Client: My target is a clan AA aspartic protease of the AF_0612 family, from Thermoprotei. Where does the minibinder sit on it?

Consultant: Against a patch of strands and loops, bordered by a helix and the target's arginine-bearing tail. All structures and binding effects here come from computation rather than measurement.

Client: The target sequence is: MALRVRIRLRAGRREVETSALVNTGFESSAPDVAVPVEVARRLGLWPPKSARVVSADTGGGEVEMVYIEAGAEIEVEGRRASVNILVNPYIDEVLISDFLAGELGIVILDAKRGHWRFKDEETLRSSVEPQRWPRRG

My starting binder, 86 residues long, is: SLRLETIQKIKAIRAMIQFMMNYFAKNGASSPASKELYINVVLLRVHFRWFVDEFEKGLLTDEDALEEAQEIKEDAEEFAALVKAQ

Predicted complex (target, then binder):
Amino acid sequence: MALRVRIRLRAGRREVETSALVNTGFESSAPDVAVPVEVARRLGLWPPKSARVVSADTGGGEVEMVYIEAGAEIEVEGRRASVNILVNPYIDEVLISDFLAGELGIVILDAKRGHWRFKDEETLRSSVEPQRWPRRG
Amino acid sequence: SLRLETIQKIKAIRAMIQFMMNYFAKNGASSPASKELYINVVLLRVHFRWFVDEFEKGLLTDEDALEEAQEIKEDAEEFAALVKAQ
């Protein structure tokens, strides 16, 4: 069972509202968000400029991906954080790193039923419907 | 045809990127200016590889493909001129 939260990503004057997967095993030491190319395009982050190239493990091997430090601001239910954007050409959903989930205070209560809360609140929240970002065409 | 023009641009871009990558493999990038140029060439290669994949999969109209190939080619020409001036 995958847990999805509603997010808004903002880069400059551009923004995207979408579902994002939590608890995917996307480990990081920083507040990273992995995005499909189409999301990066809508945020004005594609084609890449003033960015880094990193090696990322796709499960099928390591590939070069574009990494944009402080590339966007994320908002989840009114909580905001500056985030780094990893542009992953092999995904069609946005993924939140476990580091970022921790920074936002997201606690998974029941992944099978899709229940979660913020760690400093008692309000029960539910997973949202997936939004996918296939390649244009 | 637009498709043939795009294919010709792809060939030119690939050759320019290969030339620049070979230059940096041989010479390195020790100055701040050459480090910035190297990073830009690598980013261009990432963009180019994604574009070629979209083109080969038929995900672009002929007009969009030609336009994007021209943009990448212009960047490649700019970077290649800077590499040659090193």
């Amino acid at each position: 069972m995958a847990l999805r939260v509603r997010i808004r990503l903002r880069a400059g004057r551009r923004e995207v509202e979408t579902s994002a997967l939590v608890n995917t095993g996307f480990e990081s030491s920083a507040p990273d968000v992995a995005v499909p190319v189409e999301v990066a395009r809508r945020l004005g982050l594609w084609p890449p400029k003033s960015a880094r190239v990193v090696s990322a493990d796709t499960g099928g091997g390591e590939v070069e991906m574009v990494y944009i430090e402080a590339g966007a601001e994320i908002e989840v239910e009114g909580r905001r954080a500056s985030v780094n954007i990893l542009v992953n050409p092999y995904i069609d959903e946005v993924l939140i790193s476990d580091f970022l989930a921790g920074e936002l205070g997201i606690v998974i209560l029941d992944a099978k039923r899709g229940h979660w809360r913020f760690k400093d609140e008692e309000t029960l929240r539910s997973s949202v419907e997936p939004q996918r970002w296939p390649r244009r065409g | 045809s637009l498709r043939l023009e795009t294919i010709q641009k792809i060939k030119a871009i690939r050759a320019m990127i290969q030339f620049m990558m070979n230059y940096f493999a041989k010479n390195g990038a020790s100055s701040p200016a050459s480090k910035e140029l190297y990073i830009n060439v690598v980013l261009l290669r990432v963009h180019f590889r994604w574009f070629v994949d979209e083109f080969e999969k038929g995900l672009l109209t002929d007009e969009d493909a030609l336009e994007e190939a021209q943009e990448i080619k212009e960047d490649a020409e700019e970077f290649a001129a800077l590499v040659k001036a090193q």

Consultant: Its second helix supplies most of the interface, helped by the following loop and third helix. Each step makes one replacement in the binder and is compared with the baseline, meaning the best design so far.

Client: Does Leu43Gln improve binding, or is it a liability?

Consultant: It's a major liability in the prediction. Leu43, on the second helix, nestles against the target's Pro48, Lys49, Ala51 and Val53. With glutamine, the binder has no reliable placement, probably because a polar amide suits this greasy patch poorly.

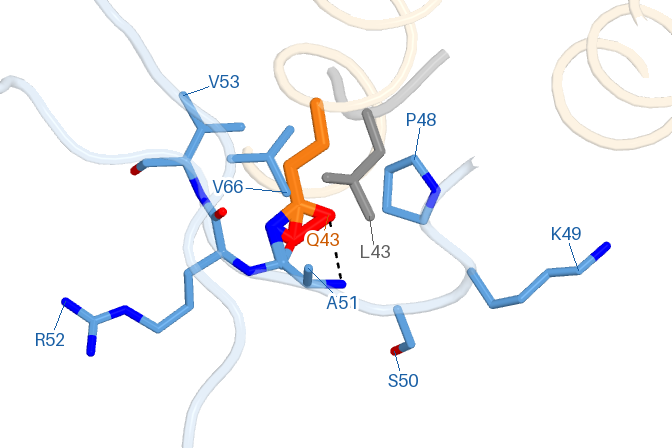
Leu43Gln, with the old side chain gray, the new one orange and target residues blue, including Pro48, Lys49, Ala51 and Val53. The close-ups each come from a single predicted structure, whose polar contacts are dashed; a bond that most other predictions lack is treated as absent in the text.

Client: Is Val46Asp worth synthesizing if I want tighter binding?

Consultant: No, it's predicted to bind far worse. Val46, a helical turn further along, rests on the target's Val66. Aspartate leaves the pose uncertain, plausibly because it buries a charge near the target's acidic Glu64.

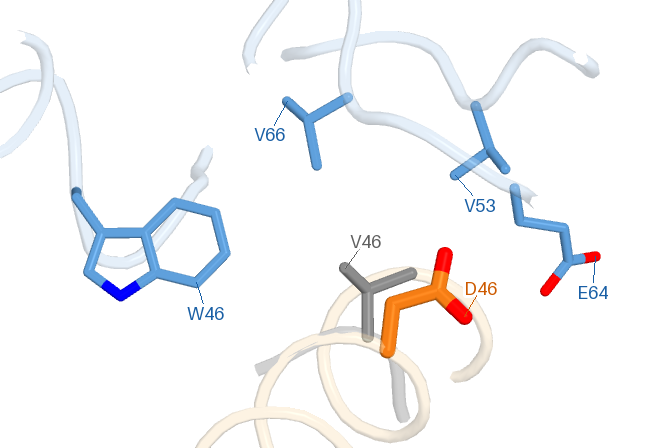
Val46Asp overlaid on the baseline pose, with target Trp46, Val53, Glu64 and Val66.

Client: What does Leu59Trp do to the strength of the complex?

Consultant: Nothing notable in the model, so leucine stays. This binder loop residue touches target Arg135, and tryptophan also reaches Gly137. Meanwhile, binder Glu54 trades its salt bridge with target Arg41 for one with Arg135, and binder Val46 loses touch with Val66. The gains and losses may cancel.

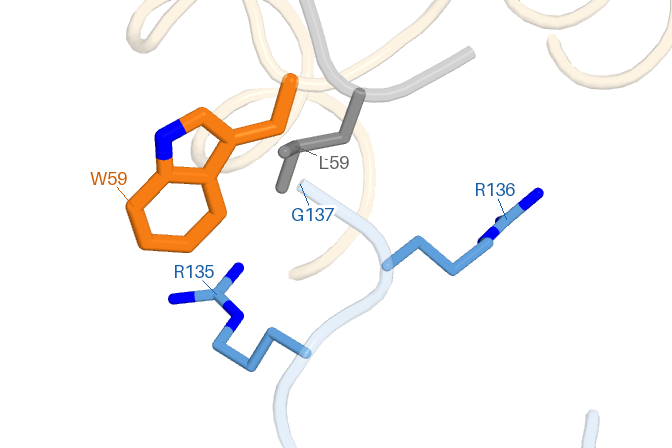
Leu59Trp beside target Arg135, Arg136 and Gly137.

Client: Is Ile39Leu better, worse or the same as the baseline?

Consultant: Worse, by prediction. Ile39, on the second helix, only grazes the target's Ala51, yet the leucine variant has no dependable pose. So faint a contact doesn't explain the loss.

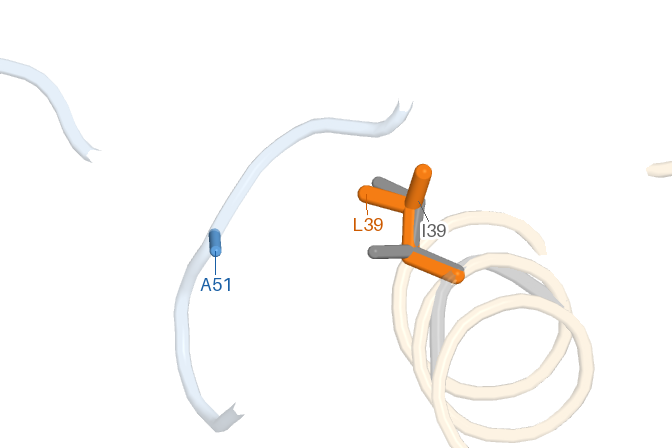
Ile39Leu overlaid on the baseline pose, near target Ala51.

Client: Does Trp50Glu help binding or hurt it?

Consultant: It's predicted to hurt greatly. Trp50 extends from the second helix to the target's Val37, Trp46, Pro89 and Arg135. Glutamate yields no convincing complex, and its charge is probably unwelcome on that largely nonpolar surface.

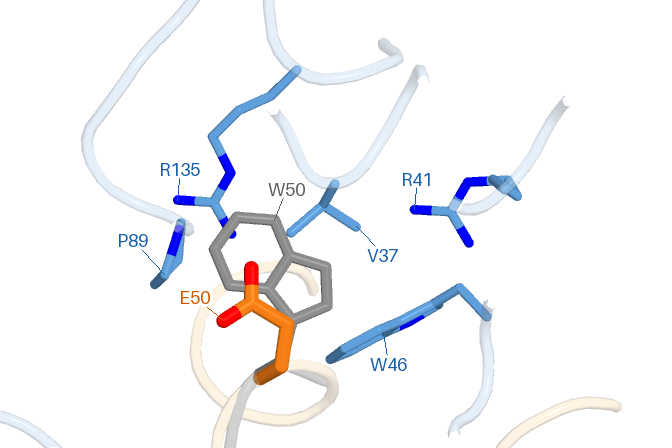
Trp50Glu overlaid on the baseline pose, with target Val37, Trp46, Pro89 and Arg135.

Client: Would Arg45Ala be worth making for a tighter binder?

Consultant: No, expect much weaker binding. Arg45, also on the second helix, forms a salt bridge with the target's Glu64. Alanine has neither the charge nor the reach for that, which may be why the binder's position becomes uncertain.

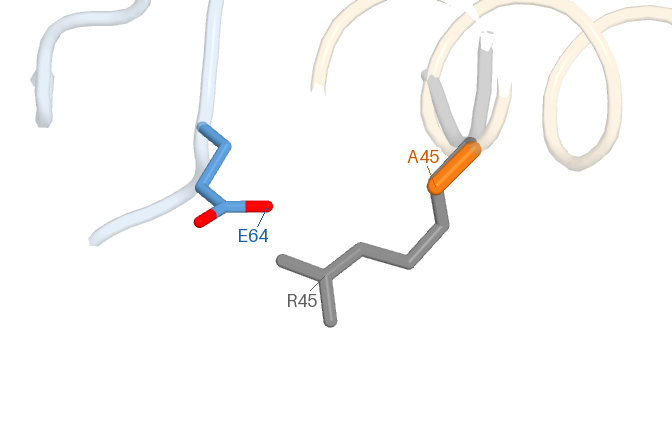
Arg45Ala overlaid on the baseline pose, opposite target Glu64.

Client: How does Leu43Tyr affect the strength of the complex?

Consultant: It weakens the modelled complex sharply, and no trustworthy pose emerges. Tyrosine's long, rigid ring is probably too much for the space leucine fills between target Pro48, Ala51 and Val53.

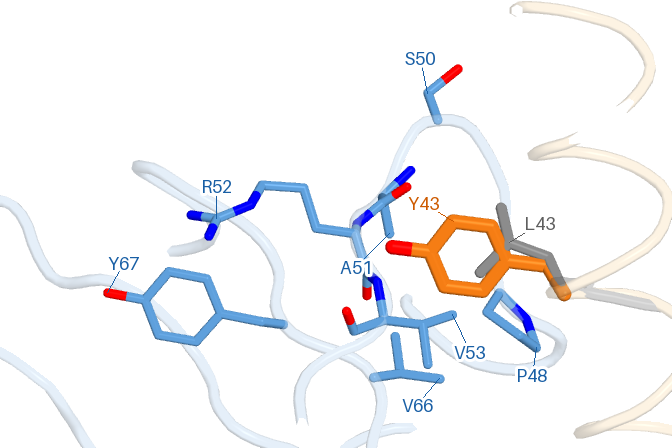
Leu43Tyr overlaid on the baseline pose, with target Pro48, Ala51, Val53, Val66 and Tyr67.

Client: How does Leu43Val compare with the baseline?

Consultant: Predicted binding is worse, though the drop is smaller than with glutamine or tyrosine. The pose is uncertain, but valine presumably keeps the greasy character while falling short of leucine's reach toward target Pro48 and Ala51.

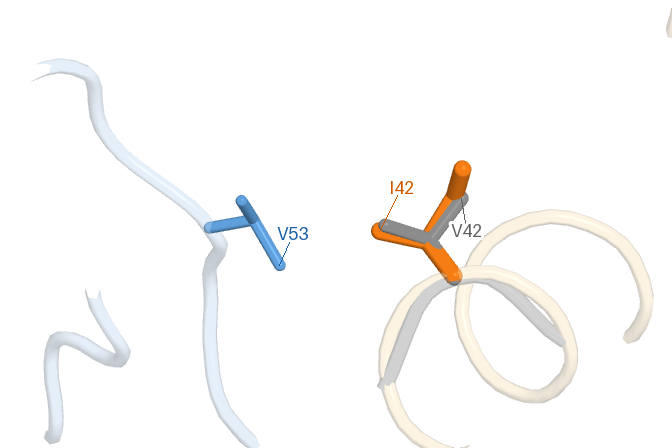
Leu43Val among target residues including Pro48, Lys49, Ala51 and Val53.

Client: Is Arg45Trp an improvement or a liability?

Consultant: A predicted liability. Tryptophan offers bulk but no positive charge to pair with target Glu64, and the model can't place this variant securely. Losing the salt bridge is the likely cost.

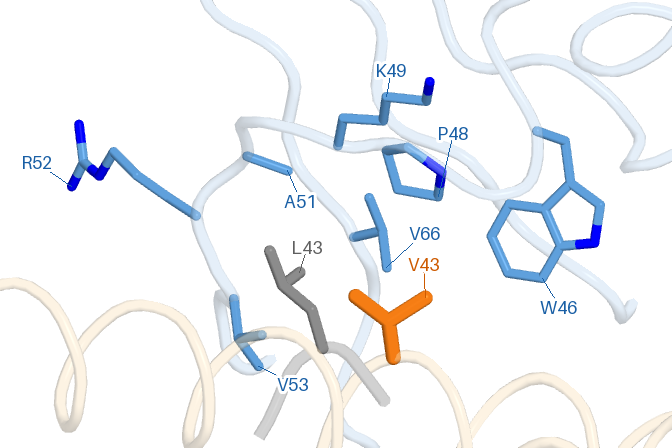

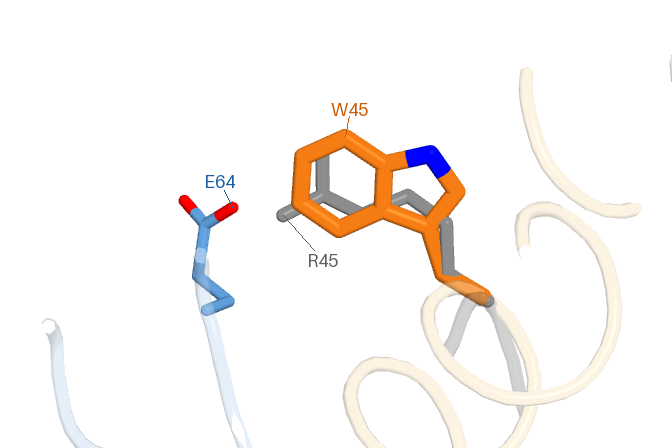

Client: Should I synthesize Leu43Asn for tighter binding?

Consultant: No, its computed binding is far worse, with no clear docking arrangement. Asparagine is close to leucine in size and branching, so polarity is the likely problem against target Pro48, Ala51 and Val53, as with glutamine.

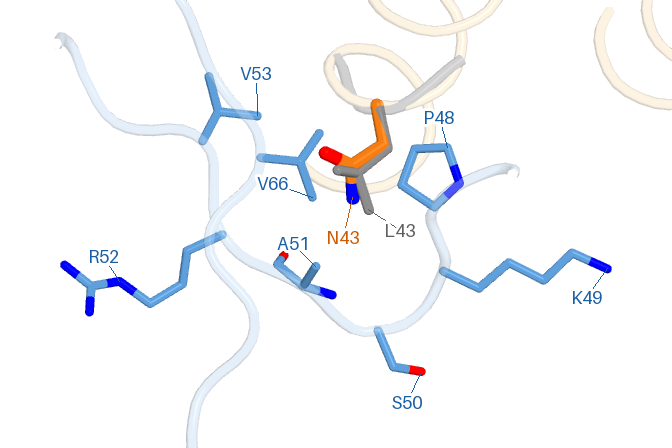
Leu43Asn overlaid on the baseline pose, with target Pro48, Lys49, Ala51 and Val53.

Client: What does Asp53Asn do to binding strength?

Consultant: Its predicted effect is negligible, so aspartate stays. Asp53, on the second helix, pairs with target Arg135, whereas asparagine makes no lasting contact. Binder Glu54 leaves target Arg41 to pair with Arg135, and binder Lys57 no longer sits close to that like charge. These shifts may compensate, even though Leu43 also loses target Ala51.

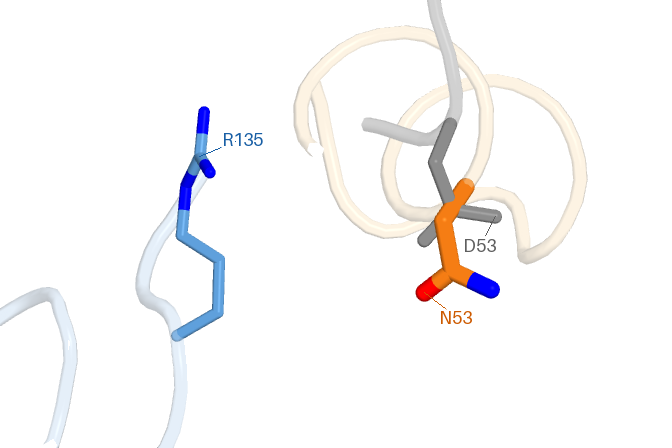
Asp53Asn beside target Arg135.

Client: Is Lys57Arg better than the baseline, worse or the same?

Consultant: Worse, according to the model. Lys57, late in the second helix, lies near the target's similarly positive Arg135. Arginine's larger charged group might aggravate the repulsion, but without a reliable pose that remains a guess.

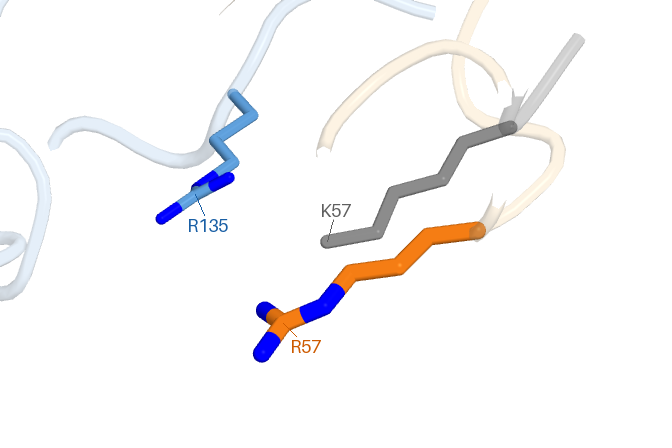
Lys57Arg beside target Arg135.

Client: Does Leu59Gln improve binding or impair it?

Consultant: It impairs predicted binding and leaves the placement in doubt. Leucine and tryptophan both lie against target Arg135 and fare alike, so this loop position seems to prefer a hydrophobic side chain to a polar one.

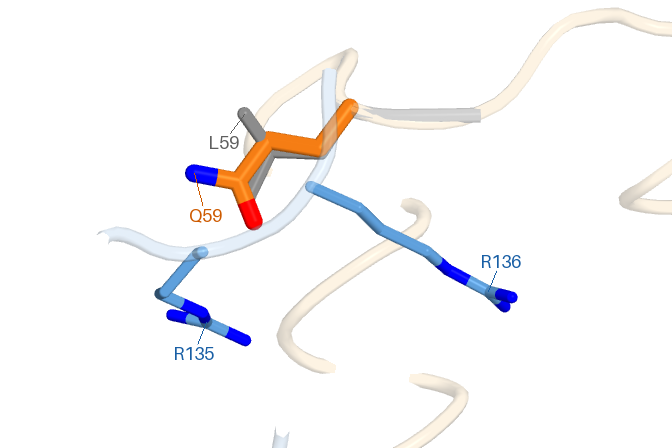
Leu59Gln overlaid on the baseline pose, with target Arg135 and Arg136.

Client: If affinity is my goal, is Arg45Met worth making?

Consultant: No, it's expected to bind worse, and its pose is unresolved. Methionine is long and flexible like arginine but can't form the salt bridge to target Glu64. Both it and tryptophan cost less than alanine, suggesting that bulk partly makes up for the missing charge.

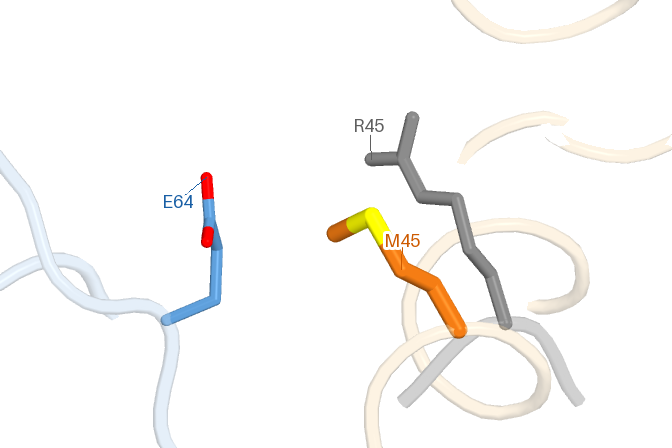
Arg45Met opposite target Glu64.

Client: What happens to the complex with Trp50Val?

Consultant: It becomes much stronger in the prediction, and this variant is the new baseline. Valine keeps the contacts with target Trp46 and Pro89 and gives up Val37 and Arg135, while binder Glu54 now leans on Arg135. A compact hydrophobic group may let the helix seat more comfortably. Given the glutamate result, simply being smaller than tryptophan isn't enough.

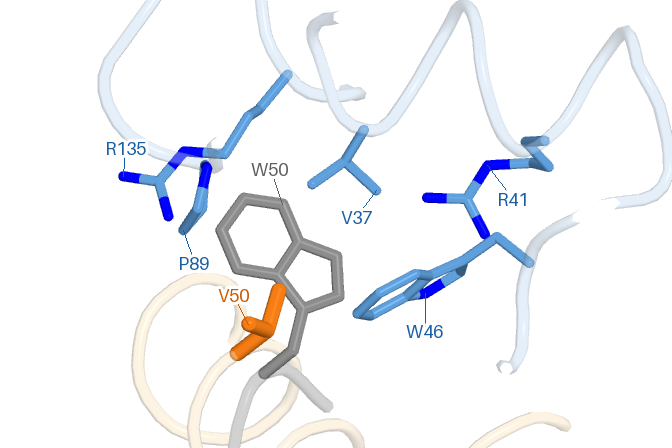
Trp50Val with target Val37, Arg41, Trp46, Pro89 and Arg135.

Client: Against that baseline, is Val46His better, worse or the same?

Consultant: Far worse, as computed. Binder Val46 now touches both Val53 and Val66 of the target. Histidine gives no credible pose, probably because its larger, polar ring fits badly against those valines.

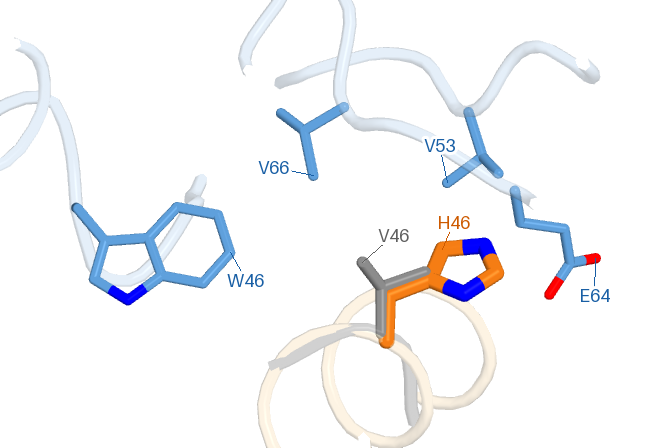
Val46His overlaid on the baseline pose, with target Trp46, Val53, Glu64 and Val66.

Client: Does Glu54Asp improve binding, or is it a liability?

Consultant: It greatly improves predicted binding and joins Val50 in the baseline. Glu54, on the second helix, lies against target Arg135 and forms a salt bridge with Arg136. Aspartate both touches and pairs with Arg135, while binder Val46 slips away from target Val53. The shorter side chain may position the charge better, though the contacts hardly explain so large a gain.

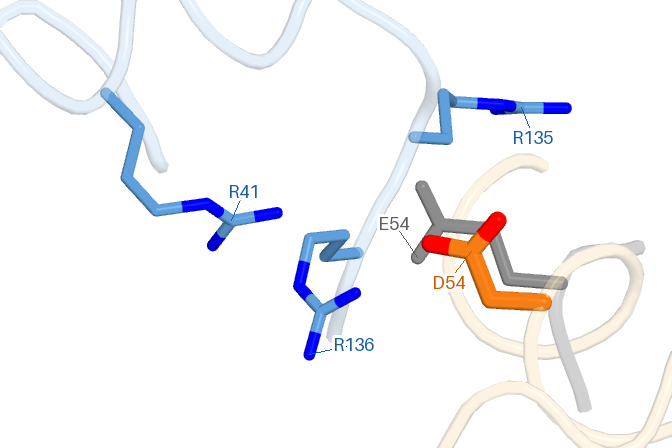
Glu54Asp with target Arg41, Arg135 and Arg136.

Client: Is Val42Leu worth synthesizing for tighter binding?

Consultant: Yes, likely so. It's predicted to bind better and is carried forward. Leucine rests on target Val53 just as valine does, and binder Val46 regains its contact there. Since isoleucine does badly, albeit on an earlier baseline, the benefit may come from extra reach with the branch farther from the backbone, a shape that also suits a helix.

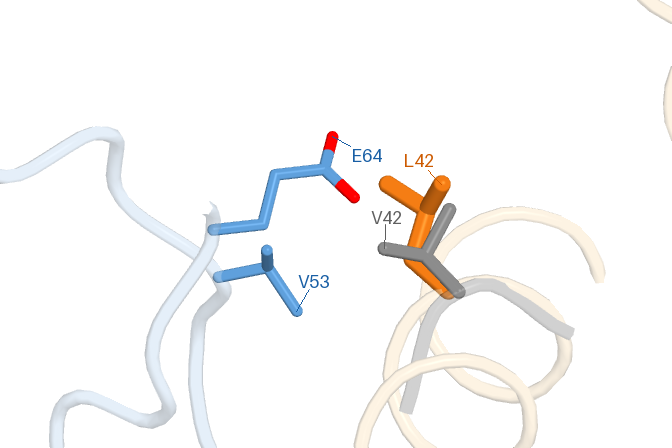
Val42Leu with target Val53 and Glu64.

Client: Which design comes out best overall?

Consultant: The one combining Val42Leu, Trp50Val and Glu54Asp. It has a confidently modelled interface and is predicted to bind far better than the start. Its sequence is: SLRLETIQKIKAIRAMIQFMMNYFAKNGASSPASKELYINVLLLRVHFRVFVDDFEKGLLTDEDALEEAQEIKEDAEEFAALVKAQ

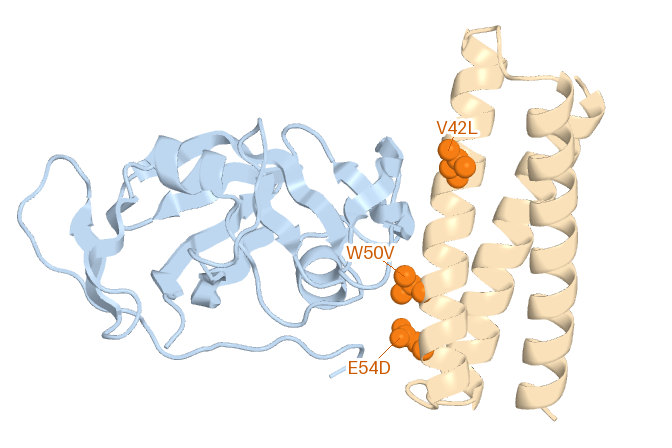
The whole final complex, with the target pale blue, the binder pale orange and the side chains from Val42Leu, Trp50Val and Glu54Asp as orange spheres.

Client: So what does this target want from a binder?

Consultant: The predictions favor a helix with a stripe of modestly sized aliphatic side chains. Binder Leu42 covers target Val53, Leu43 fills the patch around Pro48, Ala51 and Val53, Val46 meets Val53 and Val66, and Val50 meets Trp46 and Pro89.

Around that stripe, they favor complementary charges. Binder Arg45 and Arg49 pair with target Glu64, while binder Asp53, Asp54 and Glu68 engage target Arg135 and Arg136, and binder Asp75 pairs with target Lys49. Arg45 and Asp54 have the clearest support, Asp53 tolerates asparagine, and no step tests the others. Binder position 59 does best kept hydrophobic against the target's tail.

In the binder, the predictions argue against polar or charged replacements at 43, 46 and 50, large rings at 43 and 50, and uncharged side chains at 45. They also disfavor the seemingly mild Ile39Leu, Val42Ile, Leu43Val and Lys57Arg, so side-chain shape appears to matter alongside chemistry.